Designing a nanobody against a YCII-related domain-containing protein from Coemansia

The binder covers a largely helical surface of the target, a YCII-related domain-containing protein from Coemansia, where methionines and other nonpolar residues lie among charged ones. Nothing here is measured: all structures and binding effects are computational predictions.

Target sequence: MSAEAASPPSSAADDVPKKTFVVIVSDFKDAEALNRRLSVRQMHLAEATNRRKKGSLVSGGAILDSHDDGKMVGSALVMRADSKEQIIEMLMSDPYTMGKAWDLDTVQIYPYVEADF

Starting nanobody sequence: EVQLVESGGGLVQPGGSLRLSCAASGRTDGIYGMGWYRQAPGKGRELVAGISTIFDSTGYADSVKGRFTISRDNAKNTLYLQMNSLRPEDTAVYYCAFLLLRPGPTPKLYTEYWGQGTLVTVSS

Computed backbone of the complex, before any changes:
Amino acid sequence: MSAEAASPPSSAADDVPKKTFVVIVSDFKDAEALNRRLSVRQMHLAEATNRRKKGSLVSGGAILDSHDDGKMVGSALVMRADSKEQIIEMLMSDPYTMGKAWDLDTVQIYPYVEADF
Amino acid sequence: EVQLVESGGGLVQPGGSLRLSCAASGRTDGIYGMGWYRQAPGKGRELVAGISTIFDSTGYADSVKGRFTISRDNAKNTLYLQMNSLRPEDTAVYYCAFLLLRPGPTPKLYTEYWGQGTLVTVSS
Repeated sequence: MSAEAASPPSSAADDVPKKTFVVIVSDFKDAEALNRRLSVRQMHLAEATNRRKKGSLVSGGAILDSHDDGKMVGSALVMRADSKEQIIEMLMSDPYTMGKAWDLDTVQIYPYVEADF
Repeated sequence: EVQLVESGGGLVQPGGSLRLSCAASGRTDGIYGMGWYRQAPGKGRELVAGISTIFDSTGYADSVKGRFTISRDNAKNTLYLQMNSLRPEDTAVYYCAFLLLRPGPTPKLYTEYWGQGTLVTVSS
């Protein structure tokens, strides 16, 4: 049987040490998806503001299908969390998921490091 | 599996109040989104209020902000919606939903569980 041998590490929850991720998610493709997105957008922006204050959201914006009068069709976010699983948990609780704007089955989550130049 | 049962609906006059309850039974770990939705006659189902179980943050549709309050009691596995200053346009069937994370490598990230709904009628 393996022996437990450990100095207590610093608590990661207290330090809020975070990994950075790029997150891409598409909206549902049905004709009403944009209306659903718009109906919960203020709720989503309020939650996004809270996440920025807490350091879990670095930036975010809507993906457009065109620059010329384009409609919103998804989101691109830079987020910080301890793991990919935490990113998924935050996305599940987001008003865009709950309001059926985001189709989370499309989500792409990539480890990310910002270039320093 | 999770089963959800709503209660607390009924007939109320404009300006009145109701408190809806959503009792959850079954396996409840892995739930990361909880919400109240409503569907008025002839309309689609809309999110009215949501709560994140990770941060206990809440959000509300503009049409109900300041009048409705979502809350939960983790010891009872129950989600609530306190509805004050009710208006005729709040008339709808109200549903609760819980989003449960699906672990492992599956095509679906989460499962939705819905109650059967409770009717709220606001009429003089």

Numbering runs sequentially along each chain and follows no antibody scheme. Every mutation is in the binder, and each round builds on the running best, initially the starting nanobody.

Round 1. The variant with Ser57 to Val and Glu112 to Gly shows far poorer predicted binding. Ser57 in CDR2 had hydrogen-bonded to target Glu47, and Glu112 in CDR3 had formed a salt bridge with target Lys100. Neither replacement can do that chemistry, but the variant cannot be placed reliably on the target, so its contacts are unknown. Both mutations are dropped.

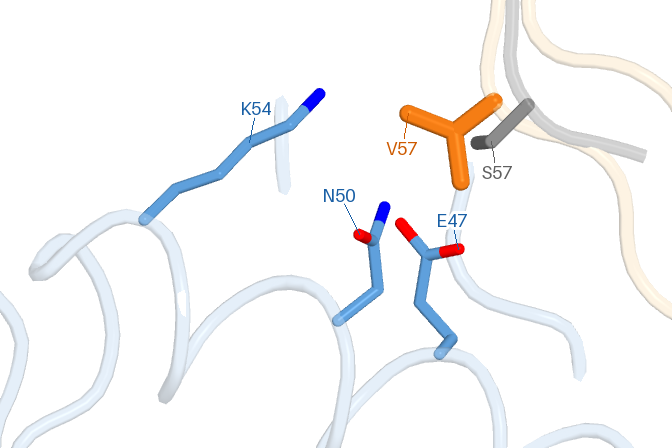
Ser57 to Val, with the old side chain in gray, the new one in orange, and target Glu47, Asn50 and Lys54 in blue. Each close-up shows one of several predicted models, with close polar atoms joined by dashes; the text follows the consensus of the predictions, so the two can differ.

Round 2. With Gly33 to Ala and Ile54 to Arg, predicted binding improves. In CDR1, alanine's methyl group rests against target Ser93 and Met98, which glycine only grazed. In CDR2, Arg54 gives up isoleucine's contact with target Met90 but stays against Glu89, a plausible partner for a positive charge. Binder Ser52 loses its hydrogen bond to target Ser93. Either mutation could supply the gain, and both are carried forward.

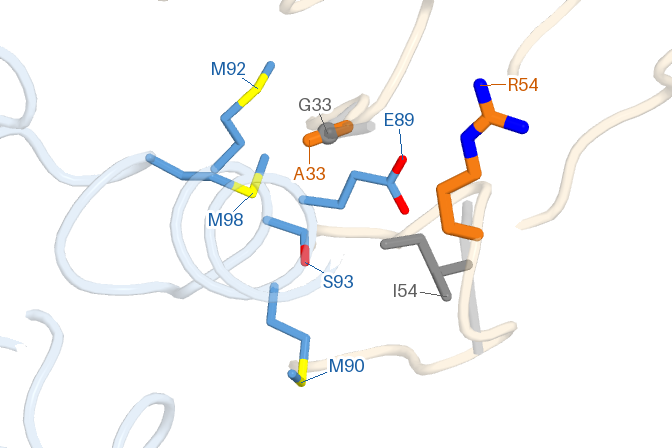
Gly33 to Ala and Ile54 to Arg, with target Glu89, Met90, Met92, Ser93 and Met98.

Round 3. The Lys108 to Arg form is predicted to perform on a par with the running best. This CDR3 residue already lies against target Asp105, and arginine adds a salt bridge to it. An extra ion pair may be worth little when water competes for both charges. Lysine stays.

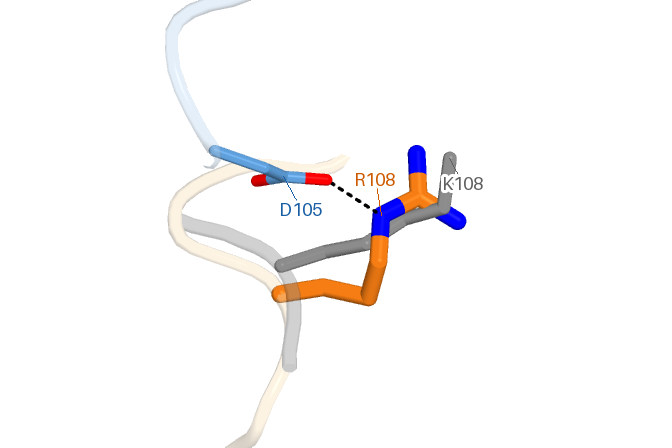
Lys108 to Arg, with target Asp105.

Round 4. Tyr32 to Phe, Leu109 to Ile and Tyr110 to Lys are modeled together and appear to impair binding severely. Without a hydroxyl, Phe32 in CDR1 cannot hydrogen-bond to target Glu89. In CDR3, Ile109 loses leucine's contact with target Leu104 and its backbone hydrogen bond to Asp105. Lys110 still reaches target Met92 but not Thr97 or Leu104. All three weaken contacts, so blame cannot be apportioned, and none is kept.

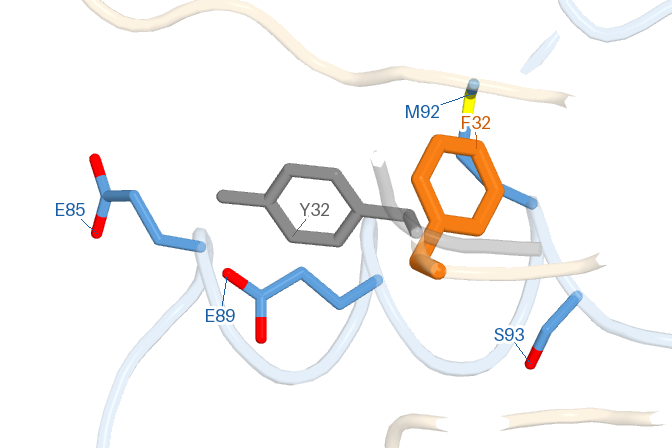
Tyr32 to Phe, with target Glu85, Glu89, Met92 and Ser93.

Round 5. Following Ala33 to Ile and Tyr110 to Met, the target is predicted to be bound far less well. Met110 retains tyrosine's neighbors, target Met92, Thr97 and Leu104, while Ile33 adds Thr97 to alanine's contacts. Elsewhere, binder Tyr32 loses its hydrogen bond to Glu89, and framework Tyr37 and Leu47 lose side-chain contact with target Met98 and Val40, respectively. Extra bulk at 33 may shift the binder, or methionine may fit less well than a ring. The pair is discarded.

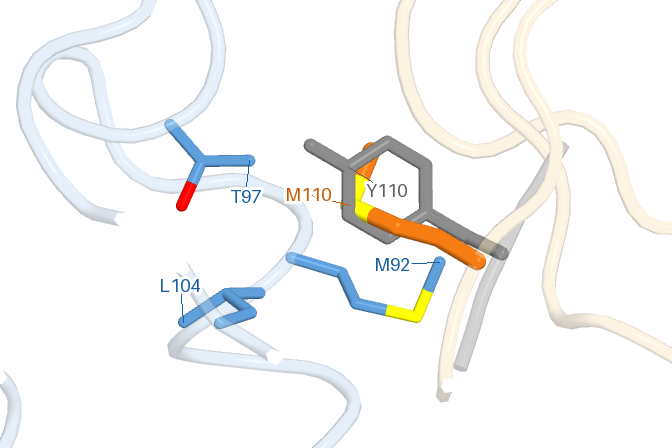
Tyr110 to Met, with target Met92, Thr97 and Leu104.

Round 6. Given Arg54 to Ser, Leu101 to Asp and Leu109 to Phe, the variant is expected to fall far short of the running best. Ser54 hardly reaches target Glu89, and Asp101 in CDR3 abandons leucine's contact with target Met92, a poor neighbor for a carboxylate. Phe109 spreads across target Ile88, Met92, Leu104 and Val107 but loses the backbone hydrogen bond to Asp105. Binder Tyr32 also loses its bond to Glu89. The set is dropped.

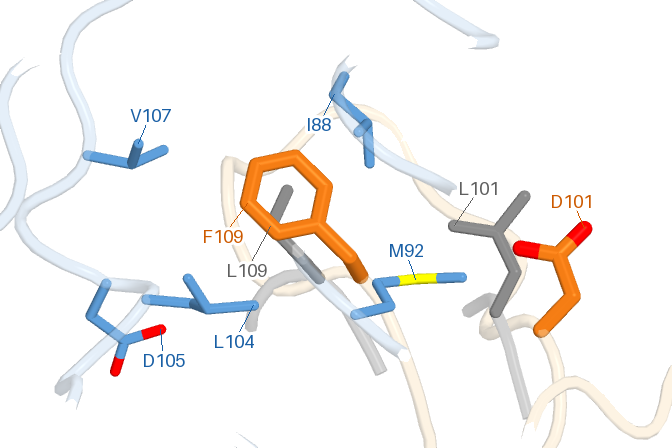
Leu109 to Phe and Leu101 to Asp, with target Ile88, Met92, Leu104, Asp105 and Val107.

Round 7. The Glu112 to Trp variant shows much poorer computed binding. Tryptophan lies against target Met98 and Lys100, but the salt bridge to that lysine is gone. Binder Leu109 also comes away from target Leu104, and Tyr110 from Thr97. This lone mutation suggests that glutamate matters here, through its charge or by leaving CDR3 undisturbed. Glu112 stays.

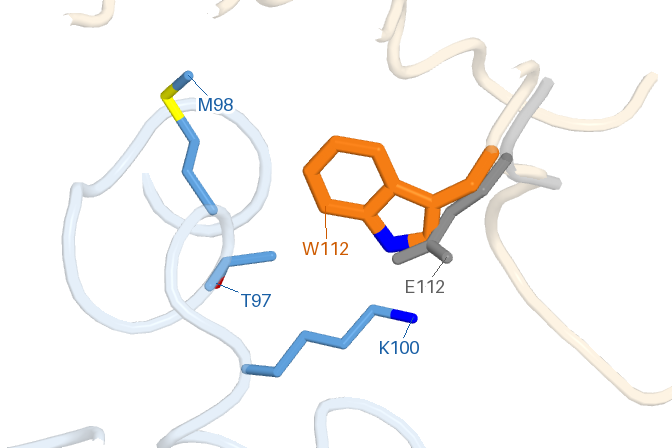
Glu112 to Trp, with target Thr97, Met98 and Lys100.

Round 8. For Ser52 to Tyr, predicted binding deteriorates. The CDR2 serine only brushes target Ser93, whereas tyrosine presses against Ser93, Pro95 and Met98. The added contact does not pay off, perhaps because the ring crowds a tight space. Serine is retained.

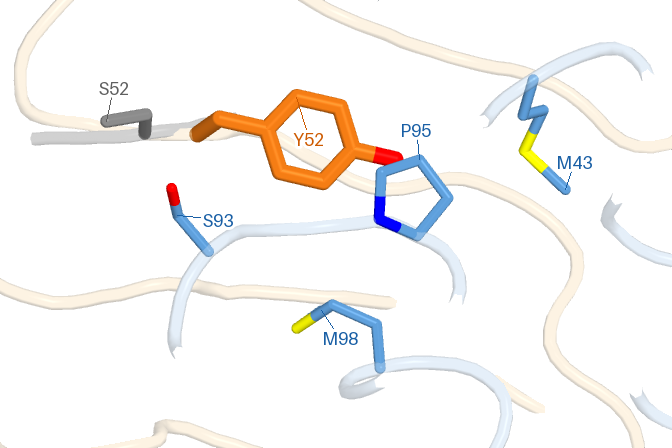
Ser52 to Tyr, with target Met43, Ser93, Pro95 and Met98.

Round 9. Combining Ser52 to Tyr, Leu99 to Val and Leu101 to Met gives a form predicted to perform far worse than the running best. Tyr52 now also reaches target Glu47. In CDR3, Val99 settles against target Met92, which leucine only skimmed, and Met101 extends beyond Met92 to Ile88 and Glu89. The drop exceeds that with Tyr52 alone, implicating the CDR3 changes too, though their contacts do not explain why. None is kept.

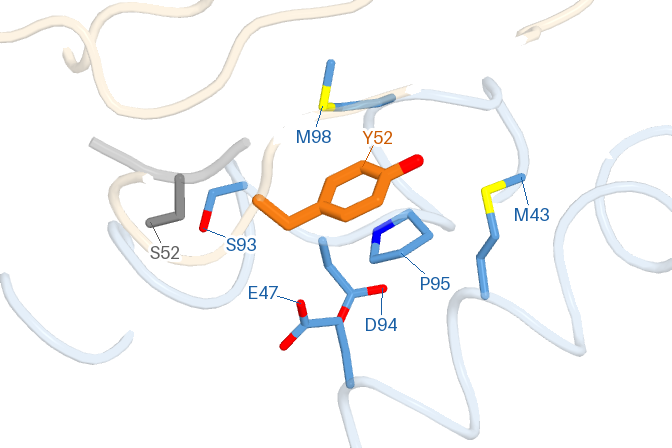
Ser52 to Tyr, with target Met43, Glu47, Ser93, Asp94, Pro95 and Met98.

Round 10. Ser52 to Thr is modeled alone and appears to impair binding. Threonine makes firmer contact with target Ser93, and binder Leu47 gains contact with target Gly99. As with tyrosine, enlarging residue 52 is unfavorable, suggesting that even a methyl group is hard to accommodate. The running best stands.

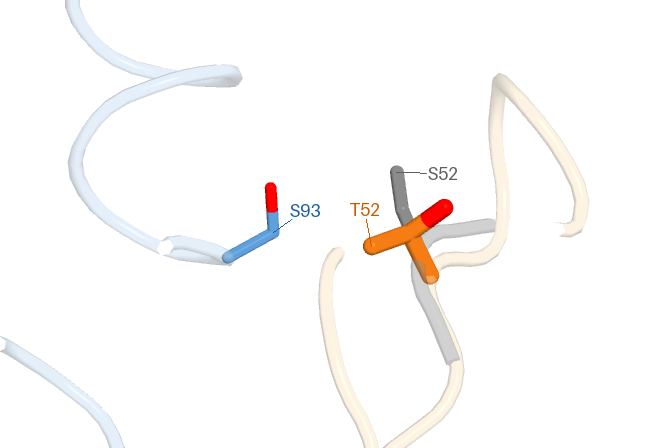
Ser52 to Thr, with target Ser93.

Round 11. After Ser52 to Arg, Lys108 to Leu and Leu109 to Phe, the target is expected to be bound much more weakly. Arg52 forms a salt bridge with target Glu47 but approaches the similarly charged target Arg51. Leu108 trades target Asp105 for Ile88 and Val107. Phe109 loses both Leu104 and the backbone bond to Asp105, and this time merely grazes Met92. Any of these could contribute, and all are dropped.

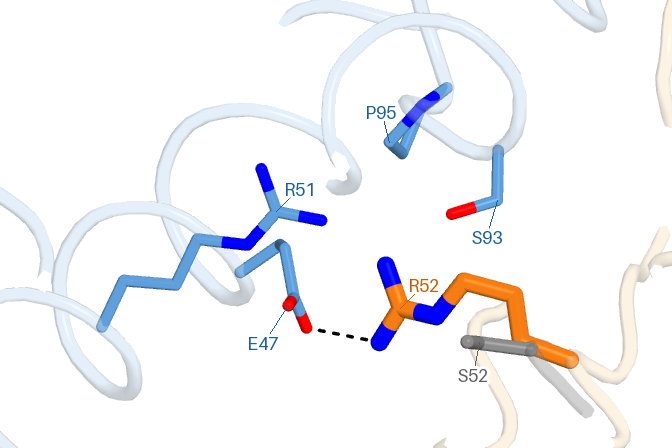
Ser52 to Arg, with target Glu47, Arg51, Ser93 and Pro95.

Round 12. Given Tyr32 to Glu, Phe55 to Tyr and Tyr110 to Ser, the variant is expected to fall short of the running best. Glu32 replaces a hydrogen bond to target Glu89 with a likely repulsion between carboxylates. Tyr55 in CDR2 keeps target Met90 but loses Glu89. The small Ser110 touches target Met92 and leaves Thr97 and Leu104. None is carried forward.

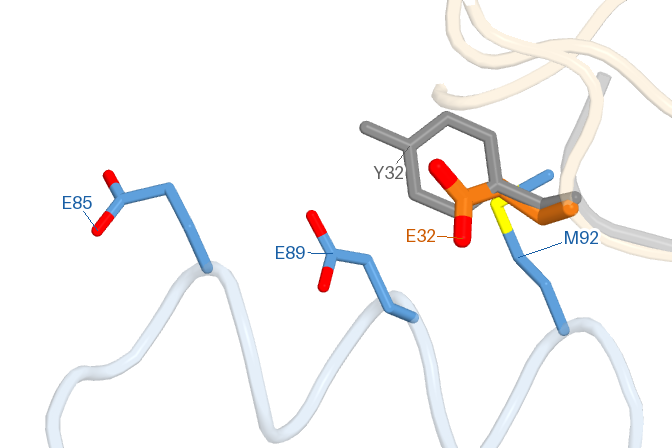
Tyr32 to Glu, with target Glu85, Glu89 and Met92.

Round 13. The variant with Phe55 to Ile and Ser57 to Lys shows far poorer predicted binding. Ile55 leaves target Glu89 and Met90, where the ring had rested, for glancing contacts around Glu47, Asn50 and Lys54. Lys57 loses serine's hydrogen bond to target Glu47 and forms no salt bridge in return, so an opposite charge nearby does not guarantee pairing. Both are discarded.

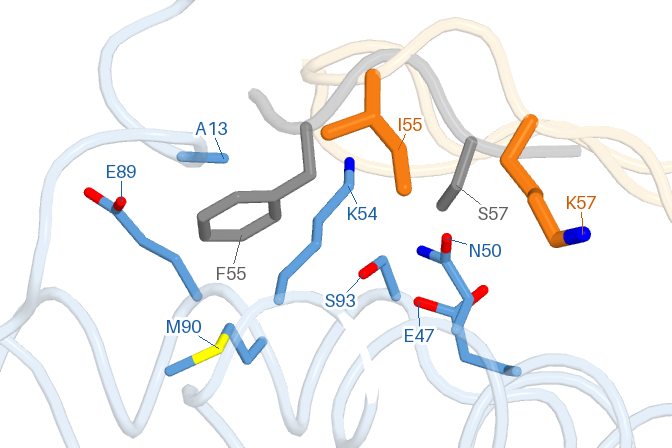
Phe55 to Ile and Ser57 to Lys, with target Glu47, Asn50, Lys54, Glu89, Met90 and Ser93.

Round 14. With Leu100 to Lys, computed binding improves. Old and new side chains at this CDR3 position make only marginal contact with target Met92, so the contacts do not explain the gain. Lysine might favor a useful loop shape or complement nearby acidic residues from a distance. The mutation joins the running best.

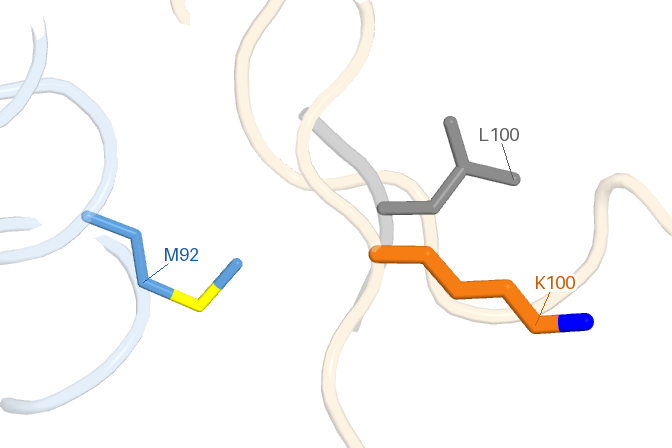
Binder Leu100 to Lys, with target Met92.

Round 15. The form with Ser52 to Gly, Thr53 to Val and Lys108 to Arg is predicted to outperform the running best. Gly52, like serine, only brushes target Ser93, and CDR2 residue 53 has no lasting target contact before or after. Arg108 loses the salt bridge that lysine makes with target Asp105 in the running best, and sits near target Lys100, a like charge. Meanwhile, binder Leu47 gains target Pro95, and Arg54 gains Gln86. Arg108 alone was neutral earlier, so the CDR2 changes may let the binder settle closer, though neither is tested separately. All three are carried forward.

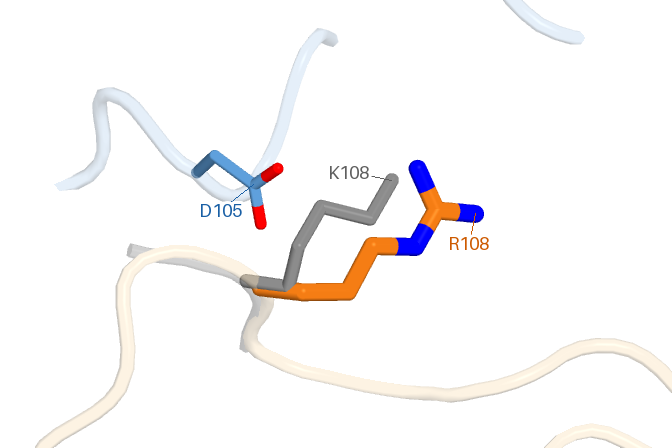
Lys108 to Arg, with target Asp105.

Round 16. Tyr32 to Lys, Met34 to Leu and Arg54 to Asn are modeled together and appear to leave binding about the same. Around target Glu89, the roles swap: residue 32 goes from hydrogen bond to salt bridge, while residue 54 does the reverse. Leu34 in CDR1, like methionine, scarcely meets target Met98. The swap may preserve the overall balance, and the running best is retained.

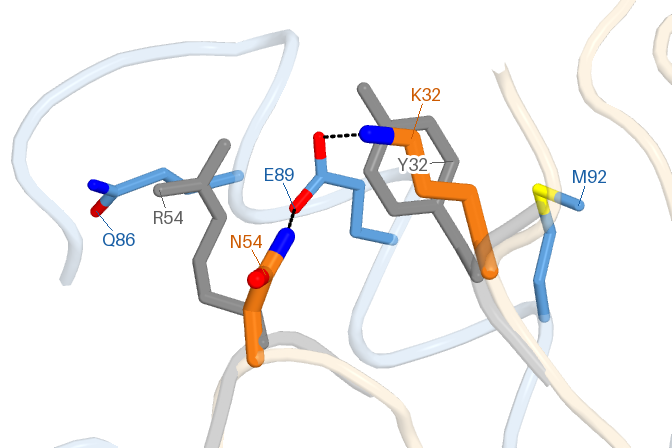
Tyr32 to Lys and Arg54 to Asn, with target Gln86, Glu89 and Met92.

The overall best comes from round 15 and carries Gly33 to Ala, Ser52 to Gly, Thr53 to Val, Ile54 to Arg, Leu100 to Lys and Lys108 to Arg. It is predicted to bind far better than the starting nanobody, with a confidently modeled interface.

Final sequence: EVQLVESGGGLVQPGGSLRLSCAASGRTDGIYAMGWYRQAPGKGRELVAGIGVRFDSTGYADSVKGRFTISRDNAKNTLYLQMNSLRPEDTAVYYCAFLKLRPGPTPRLYTEYWGQGTLVTVSS

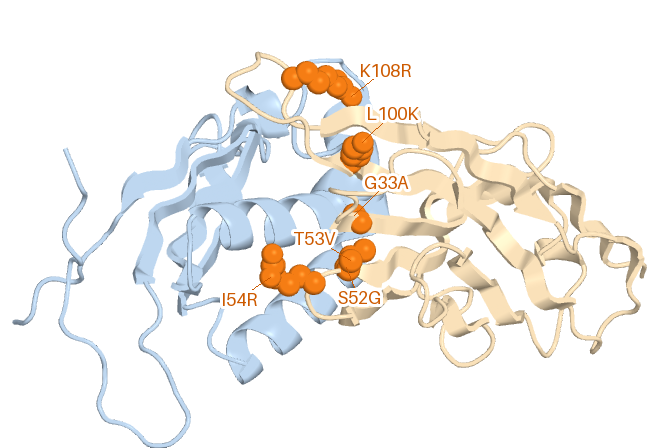
The final complex, with the target in pale blue, the binder in pale orange and side chains that differ from the start as orange spheres.

The predictions favor a binder that covers the target's nonpolar surface snugly. Binder Leu101, Leu109 and Tyr110 cover the patch formed by target Ile88, Met92, Thr97 and Leu104, while Phe55 covers Met90. Ala33 and framework Tyr37 and Leu47 surround target Met98, with Tyr37 also hydrogen-bonding to its backbone. Among polar contacts, the favored designs offer target Glu89 a donor and a positive charge from positions 32 and 54, pair Ser57 with target Glu47 and Glu112 with target Lys100, and keep the Leu109 backbone bond to Asp105. They also favor lysine at binder position 100, for unclear reasons.

The clearest predicted liabilities, each seen with a lone mutation, are enlarging residue 52 and putting tryptophan in place of Glu112. Combined mutations argue more tentatively against acids at 32 or 101, extra bulk at 33, and replacing Phe55, Ser57, Leu109 or Tyr110. On this surface, added contact alone is a poor guide to predicted binding.